Side-chain swaps in a minibinder against a Leptospira RHS repeat protein

The target was an RHS repeat domain-containing protein from Leptospira santarosai.

Target sequence: VNTNGILPGYCNKDIVENINYNEFGQTATVTLGNGIATYYSYDVKGRMIRLNSSGDVNGNTKVLQDAVYSFNPNNNITNISNTTT

Starting binder: DHVEVNLEGKSEAEQKRALRKFMRKNYAHLQKYVNKERARLKKEGSKKAKAKLKKMKKLEKKMQRFIAEATPQAAMQFNMAKAKMLVVLAAN

The two are predicted to dock like this:
Amino acid sequence: VNTNGILPGYCNKDIVENINYNEFGQTATVTLGNGIATYYSYDVKGRMIRLNSSGDVNGNTKVLQDAVYSFNPNNNITNISNTTT
Amino acid sequence: DHVEVNLEGKSEAEQKRALRKFMRKNYAHLQKYVNKERARLKKEGSKKAKAKLKKMKKLEKKMQRFIAEATPQAAMQFNMAKAKMLVVLAAN
């Protein structure tokens, strides 16, 4: 049950604001009330190809992490990159 | 900063070395922010500060376990743990 981003039994101090899911039920975005979000991207086979964590501080978006993954046809990872700004 | 590792054409041993290097470079940037926040929280000493320190320590241990494992899947999990740490560090 979603209670507007508040987890049961947890003190309410700007915790998870929203969780969005893609059409396959996989987590796509997790946002906090303080403007920080993590974005997950998947390919057509449901494999994670990107993980991006970004902060919005005083109206300025900063990329905290941007990880990109490549796979071969046998679902083995062939390349991993990570960019921080 | 940009770090990258390509795994094609590498033996298992070569992949493990490359993945450890990748994860260690990734962690080095984060380490100074973790150290600064840890020092601030220890000085504060509140119940909230102690809870945050415990969460940070758990994430640090998890990230070190992934570096030691040094598989491609561990590197994916390392990046996910880093994302959680970045959120924790930015939280007030």

All structures and effects on binding here came from a structure prediction model, so they are presumably sensible guesses rather than measurements.

The first mutant of the binder, N26Q+R40K, improved predicted binding. In helix 1, Gln26 hydrogen-bonded to and rested against target Asn82 just as the shorter Asn26 had, while position 40 made no lasting target contact either way. Elsewhere, binder Lys82 picked up target Thr84 and binder Leu86 picked up target Gln65, though other contacts were lost. The longer amide may have let the helices settle differently, but neither swap was tested alone. This became the working design.

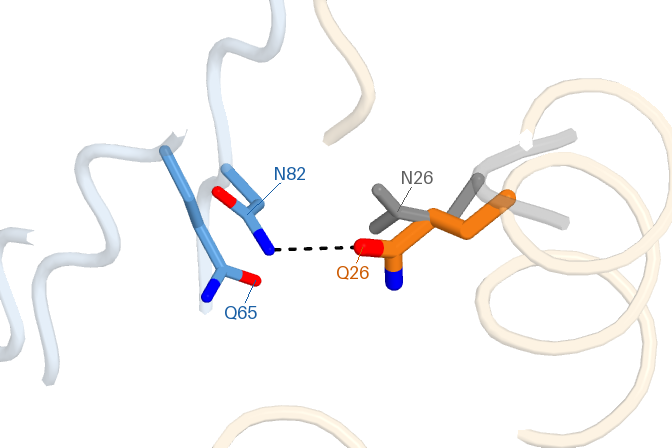
N26Q, with the old side chain in gray, the new one in orange, and target Gln65 and Asn82 in blue. In every panel, a dashed line is a polar contact in that particular model; the text follows the consensus of the predictions, so the two can differ.

With E8A+L30Q, predicted binding was essentially unchanged. Glu8, in the loop after the binder's first strand, had leaned on target Thr78, which the small alanine only grazed. Position 30 stayed clear of the target. The glutamate's contact seemed to be worth little, and neither swap was kept.

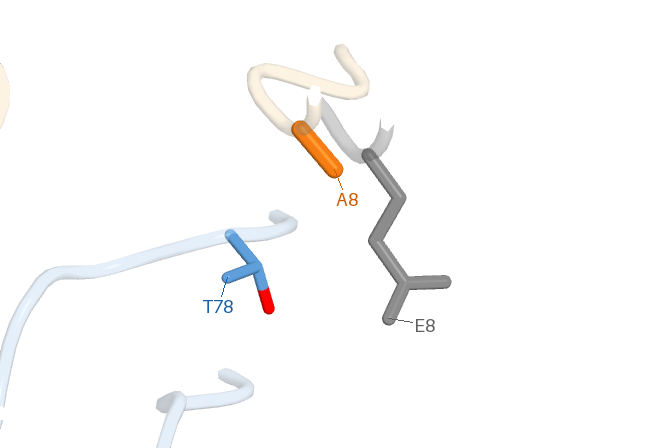
E8A beside target Thr78.

E8A+Y33F+K82F also left predicted binding about where it was, so the working design stood. In helix 3, Lys82 had lain against target Gln65 and Thr84 and hydrogen-bonded to the latter. Phenylalanine, with no side-chain donor, kept only Gln65. Ala8 again grazed target Thr78, and position 33 had no steady contact. New contacts from binder Phe22 to target Ser81 and Asn82 may have offset the losses.

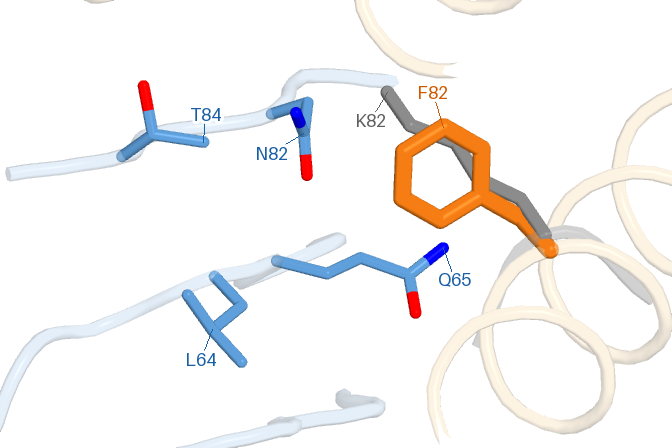
K82F with target Leu64, Gln65, Asn82 and Thr84.

With E4W+L7G, predicted binding was sharply reduced. Glu4 had hydrogen-bonded to target Asn79 and touched target Ser81, whereas Trp4 lay against target Thr78. Leu7 had contacted target Ile77 and paired its backbone with that of Thr78, and glycine did neither. Binder residues 1 to 3 also lost their hydrogen bonds to the target strand running from Asn82 to Thr84. A bulky ring and a flexible glycine together probably disrupted the strand pairing, and the mutant was dropped.

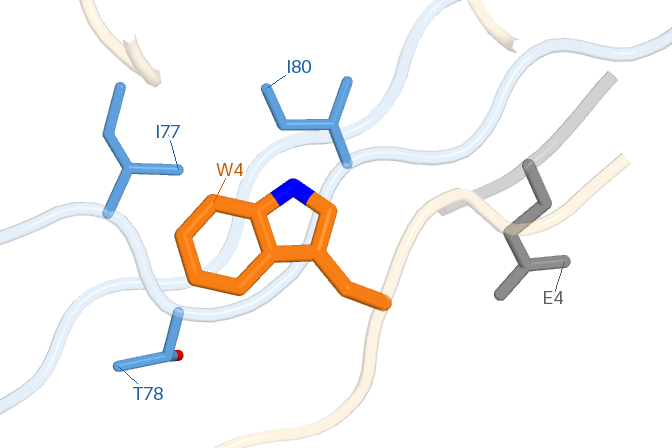
E4W, with the old binder laid onto the new pose, near target Ile77, Thr78 and Ile80.

V5I+P72A greatly reduced predicted binding and was discarded. Val5 had sat against target Ile80 and shared a backbone hydrogen bond with it, and Pro72 in helix 3 had touched target Ile77. The mutant could not be placed reliably on the target, leaving no new contacts to read. An extra methyl group might have crowded the paired strands, but that was only a guess.

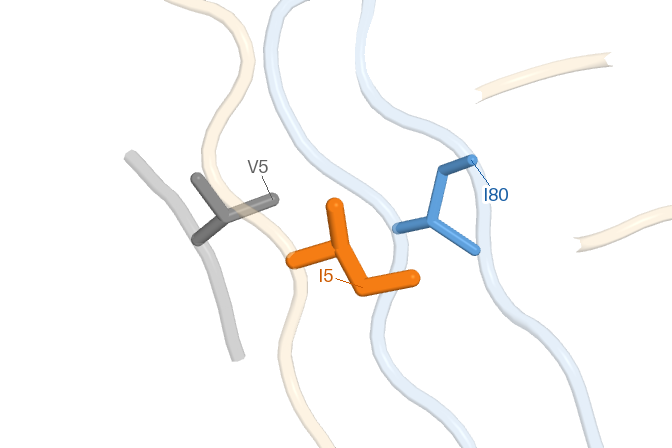
V5I next to target Ile80.

For L7N+M76F+L86Y, predicted binding was again much reduced. Asn7 kept the backbone bond to target Thr78 but traded leucine's greasy contact with target Ile77 for a hydrogen bond to its backbone. Phe76 touched the same target residues as Met76 (Met48, Tyr69 and Ile77), and Tyr86 kept target Leu64 while losing Gln65. The binder shifted, and its Val5 lost part of its hold on the target strand. Polarity at 7 or the larger rings could have been responsible, and none of the swaps was retained.

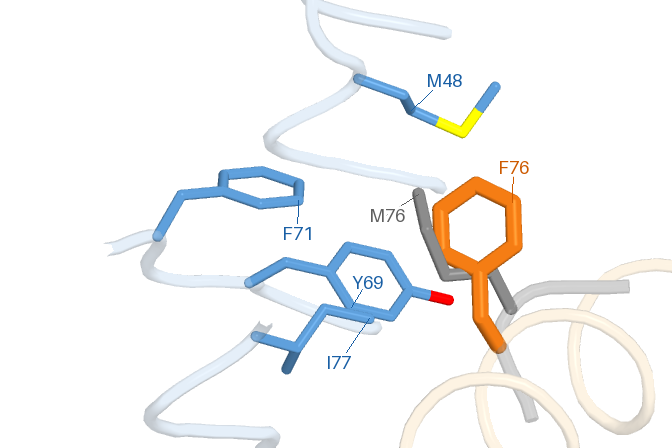
M76F among target Met48, Tyr69, Phe71 and Ile77.

L7S+Q73L brought a large reduction in predicted binding and was set aside. No trustworthy placement of the binder emerged. Gln73 had made no steady target contact, while Leu7 had lain against target Ile77 and Thr78, making the small, polar serine the likelier culprit. That fitted the glycine and asparagine mutants, although Leu7 was never replaced on its own.

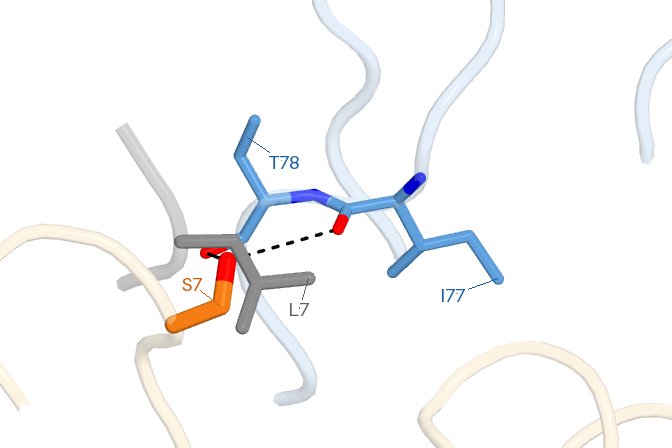
L7S with target Ile77 and Thr78.

T71S+N79Q+K82F reduced predicted binding. Binder Asn79 had hydrogen-bonded to target Tyr69 and Asn82 and made a backbone hydrogen bond with target Gln65. The longer glutamine still bonded to Gln65 but merely touched Tyr69 and lost Asn82, suggesting that asparagine's reach suited this polar site better. Binder Phe82 also gave up target Thr84, while position 71 remained off the interface. The working design stayed as it was.

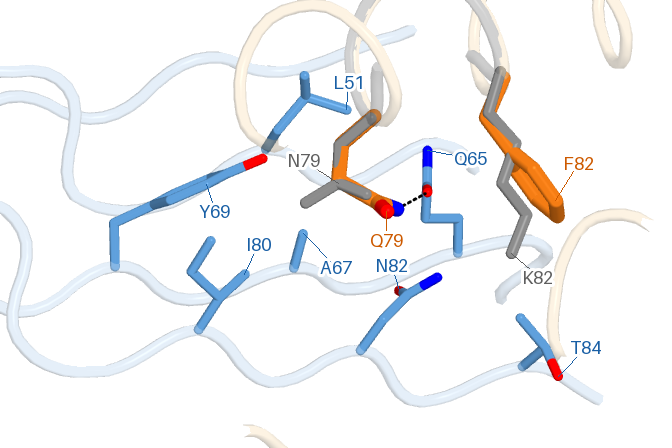
N79Q+K82F with nearby target residues, including Gln65, Tyr69, Asn82 and Thr84.

D1Y+A83H strongly reduced predicted binding and was not carried forward. Tyr1 preserved the backbone bond to target Thr84. Ala83 had only brushed target Thr38, Ser53 and Gln65, and histidine formed hydrogen bonds to the first two. A salt bridge even appeared between binder Lys55 and target Asp14. However, binder Met80 lost target Met48 and binder Leu86 lost target Gln65. Perhaps the histidine ring propped helix 3 away from the surface, costing more than the polar contacts returned.

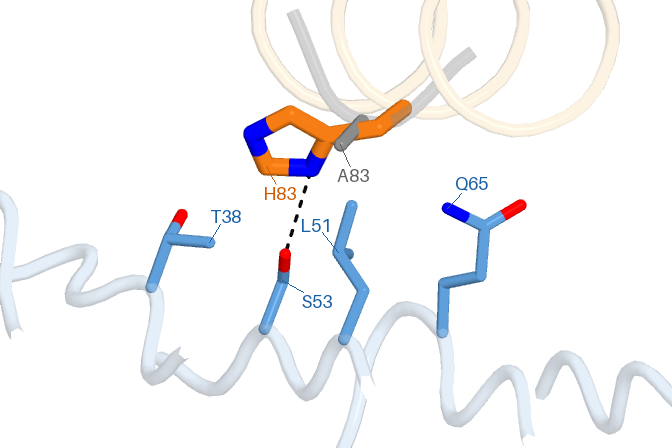
A83H facing target Thr38, Leu51, Ser53 and Gln65.

In E4I+M76L+M80F, predicted binding was greatly reduced, and the mutant was abandoned. Binder Met76 and Met80 had covered a largely hydrophobic patch formed by target Tyr40, Met48, Tyr69 and Ile77. Branched leucine and rigid phenylalanine may have fitted it less well than flexible methionine, and isoleucine could not supply Glu4's side-chain hydrogen bond to target Asn79. The modelled complex was too uncertain to tell these explanations apart.

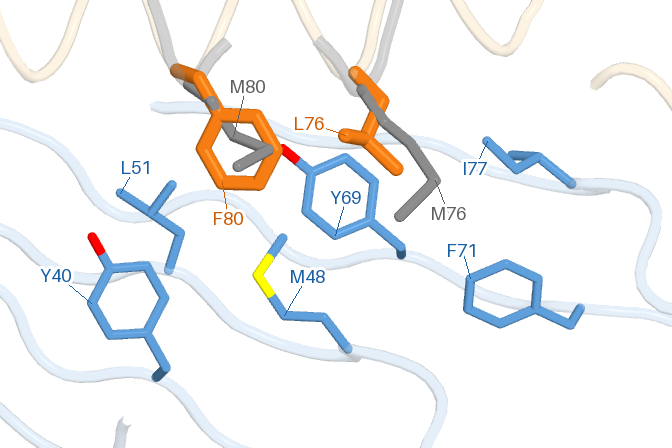
M76L+M80F with target residues including Tyr40, Met48, Tyr69 and Ile77.

D1Y+V87W reduced predicted binding too. Val87 had touched target Leu32, and tryptophan spread further, over target Val30, Ile36, Ala37 and Thr38. Tyr1 again kept its backbone bond, and binder Met80 again lost target Met48. Extra bulk may have disturbed the seating of helix 3, but this mutant shared D1Y with the His83 mutant, so the tyrosine could not be cleared. Both swaps were dropped.

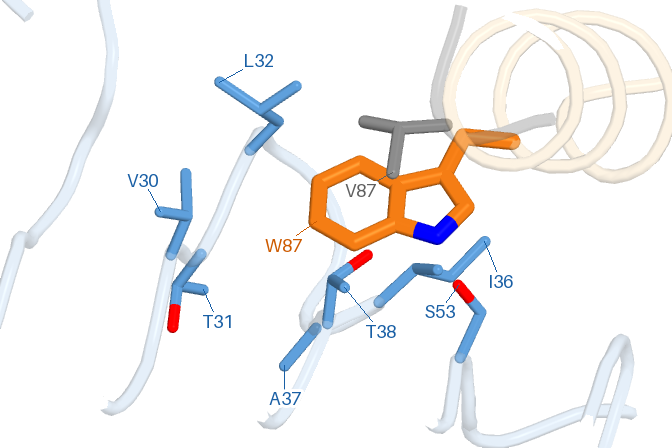
V87W with target residues including Val30, Leu32, Ile36, Ala37 and Thr38.

K82Y+V87A made no real difference to predicted binding and was not adopted. Ala87 still reached target Leu32, so a small side chain seemed adequate there. Tyr82 kept target Gln65 but lacked the lysine's hold on Thr84. Other gains and losses may have balanced out: binder Phe22 met target Ser81 and Asn82, for example, while binder Met76 left target Ile77.

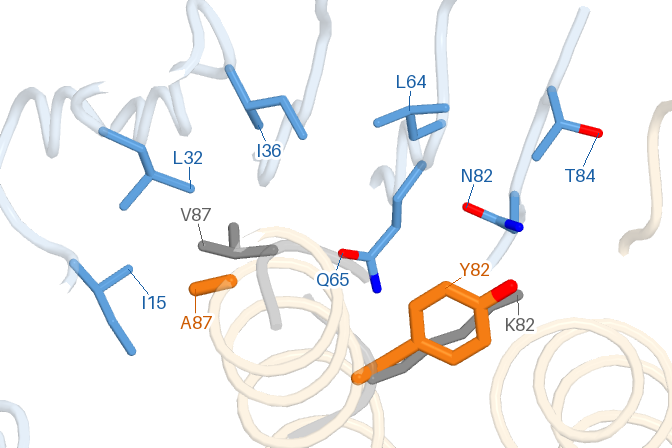
K82Y+V87A near target residues including Leu32, Gln65 and Thr84.

After Q26E+N79M+K82F, predicted binding was reduced, and the working design stayed in place. Glu26 retained the glutamine's contacts with target Asn82, and Phe82 touched target Gln65 and Thr84 without lysine's hydrogen bond. Met79 kept the backbone bond to target Gln65, but its nonpolar side chain lost the bonds to target Tyr69 and Asn82. Both replacements of binder Asn79 had thus given up the Tyr69 bond, hinting that it mattered.

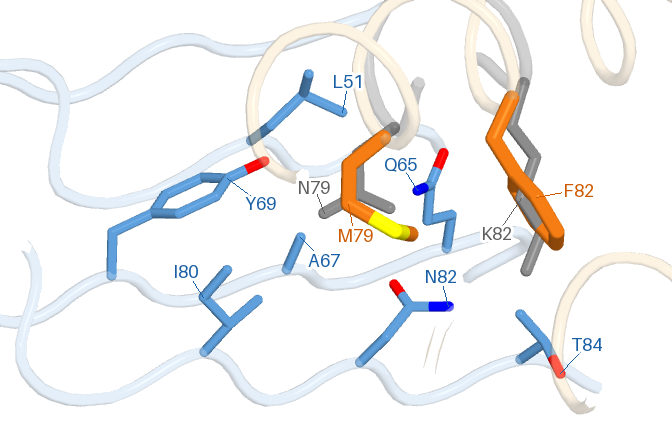
N79M+K82F with target residues including Gln65, Tyr69, Asn82 and Thr84.

L19M+A91P left predicted binding roughly unchanged. In helix 1, Met19 settled against target Ile80, which leucine had only skimmed. Near the binder's end, Pro91 traded alanine's faint contact with target Leu32 and Asn34 for an equally faint one with Val57. The closer fit at 19 brought no evident benefit, and neither swap was kept.

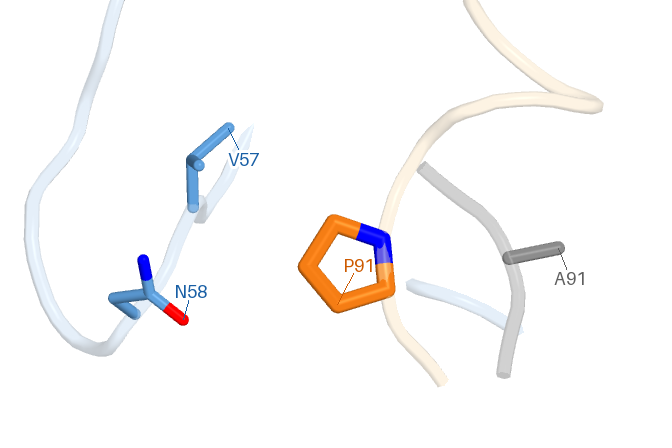
A91P, with the old binder laid onto the new pose, near target Val57 and Asn58.

With P72A+K82F, predicted binding improved, making this the working design. Ala72 touched target Ile77 as proline had. Phe82 gave up target Thr84 but kept Gln65 and reached Leu64, a suitably hydrophobic partner for the ring. Among other shifts, binder Met76 gained target Phe71. Earlier mutants containing K82F had shown no gain, so alanine may have helped helix 3 settle, or their other swaps may have masked a benefit. The result also pointed to V5I as the likelier problem in V5I+P72A.

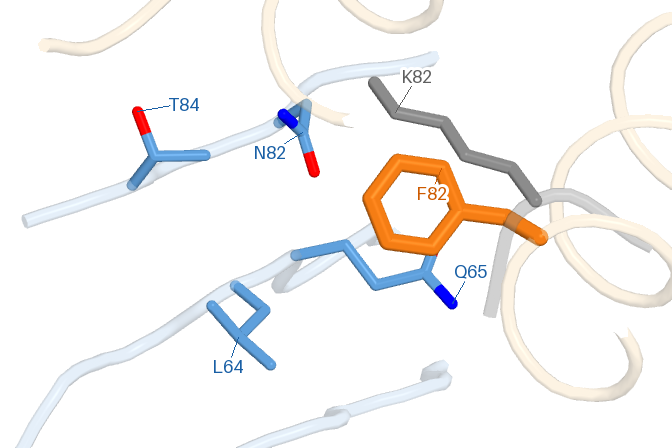
K82F beside target Leu64, Gln65, Asn82 and Thr84.

V3T+L30Q+K84N improved predicted binding further and was kept. Thr3, beta-branched like valine and so suited to a strand, preserved the backbone bond to target Asn82. Gln30 came just within reach of target Gln65, and binder position 84 stayed off the interface. Elsewhere, binder Val5, Tyr33 and Ala90 gained hydrophobic contacts with target Ile80, Ile36 and Leu32, respectively, while a few others lapsed, including that of binder Leu7 with target Ile77. The swapped residues' own contacts did not explain the gain, which may have come from a subtle reseating.

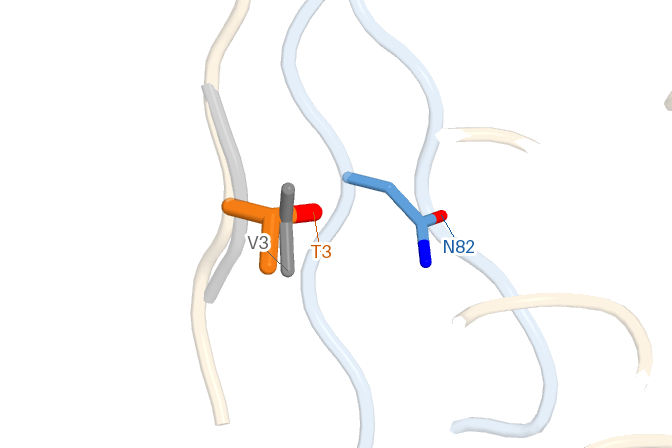
V3T next to target Asn82.

That last mutant was the best design overall. It carried V3T+N26Q+L30Q+R40K+P72A+K82F+K84N, its interface was modelled with confidence, and its predicted binding was greatly improved over the start.

Final binder: DHTEVNLEGKSEAEQKRALRKFMRKQYAHQQKYVNKERAKLKKEGSKKAKAKLKKMKKLEKKMQRFIAEATAQAAMQFNMAFANMLVVLAAN

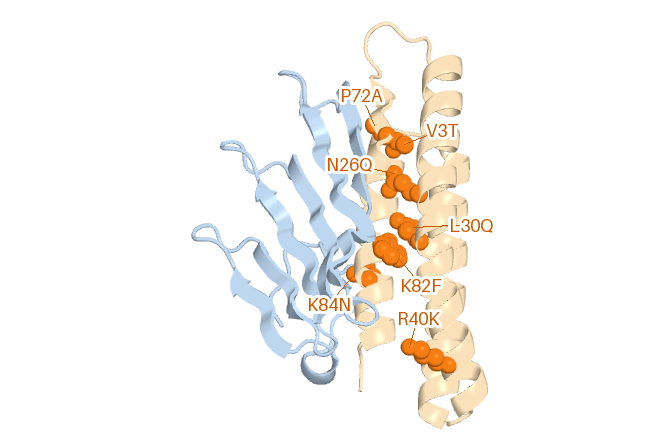
The final complex, with the target in pale blue, the binder in pale orange, and side chains that differ from the start as orange spheres.

Overall, the predictions favored a binder whose first strand and following loop paired with the target strand from Thr78 to Thr84. On the binder, that meant threonine or valine at 3, glutamate at 4, valine at 5 and leucine at 7, backed by Phe22 and Gln26 from helix 1. Along helix 3 they favored a small Ala72 against target Ile77, flexible methionines at 76 and 80 around target Met48, and a short amide, Asn79, bonding to target Tyr69. Binder Phe82 and Leu86 covered target Leu64, with small residues at 83 and 87.

The predictions disfavored mutants with glycine or polar residues at binder position 7, hydrophobic replacements at 4, isoleucine at 5, substitutes for Asn79 or the two methionines, or bulky rings at 1, 83 and 87, even when these added contacts. Because every mutant combined swaps, these position-by-position preferences remained inferences.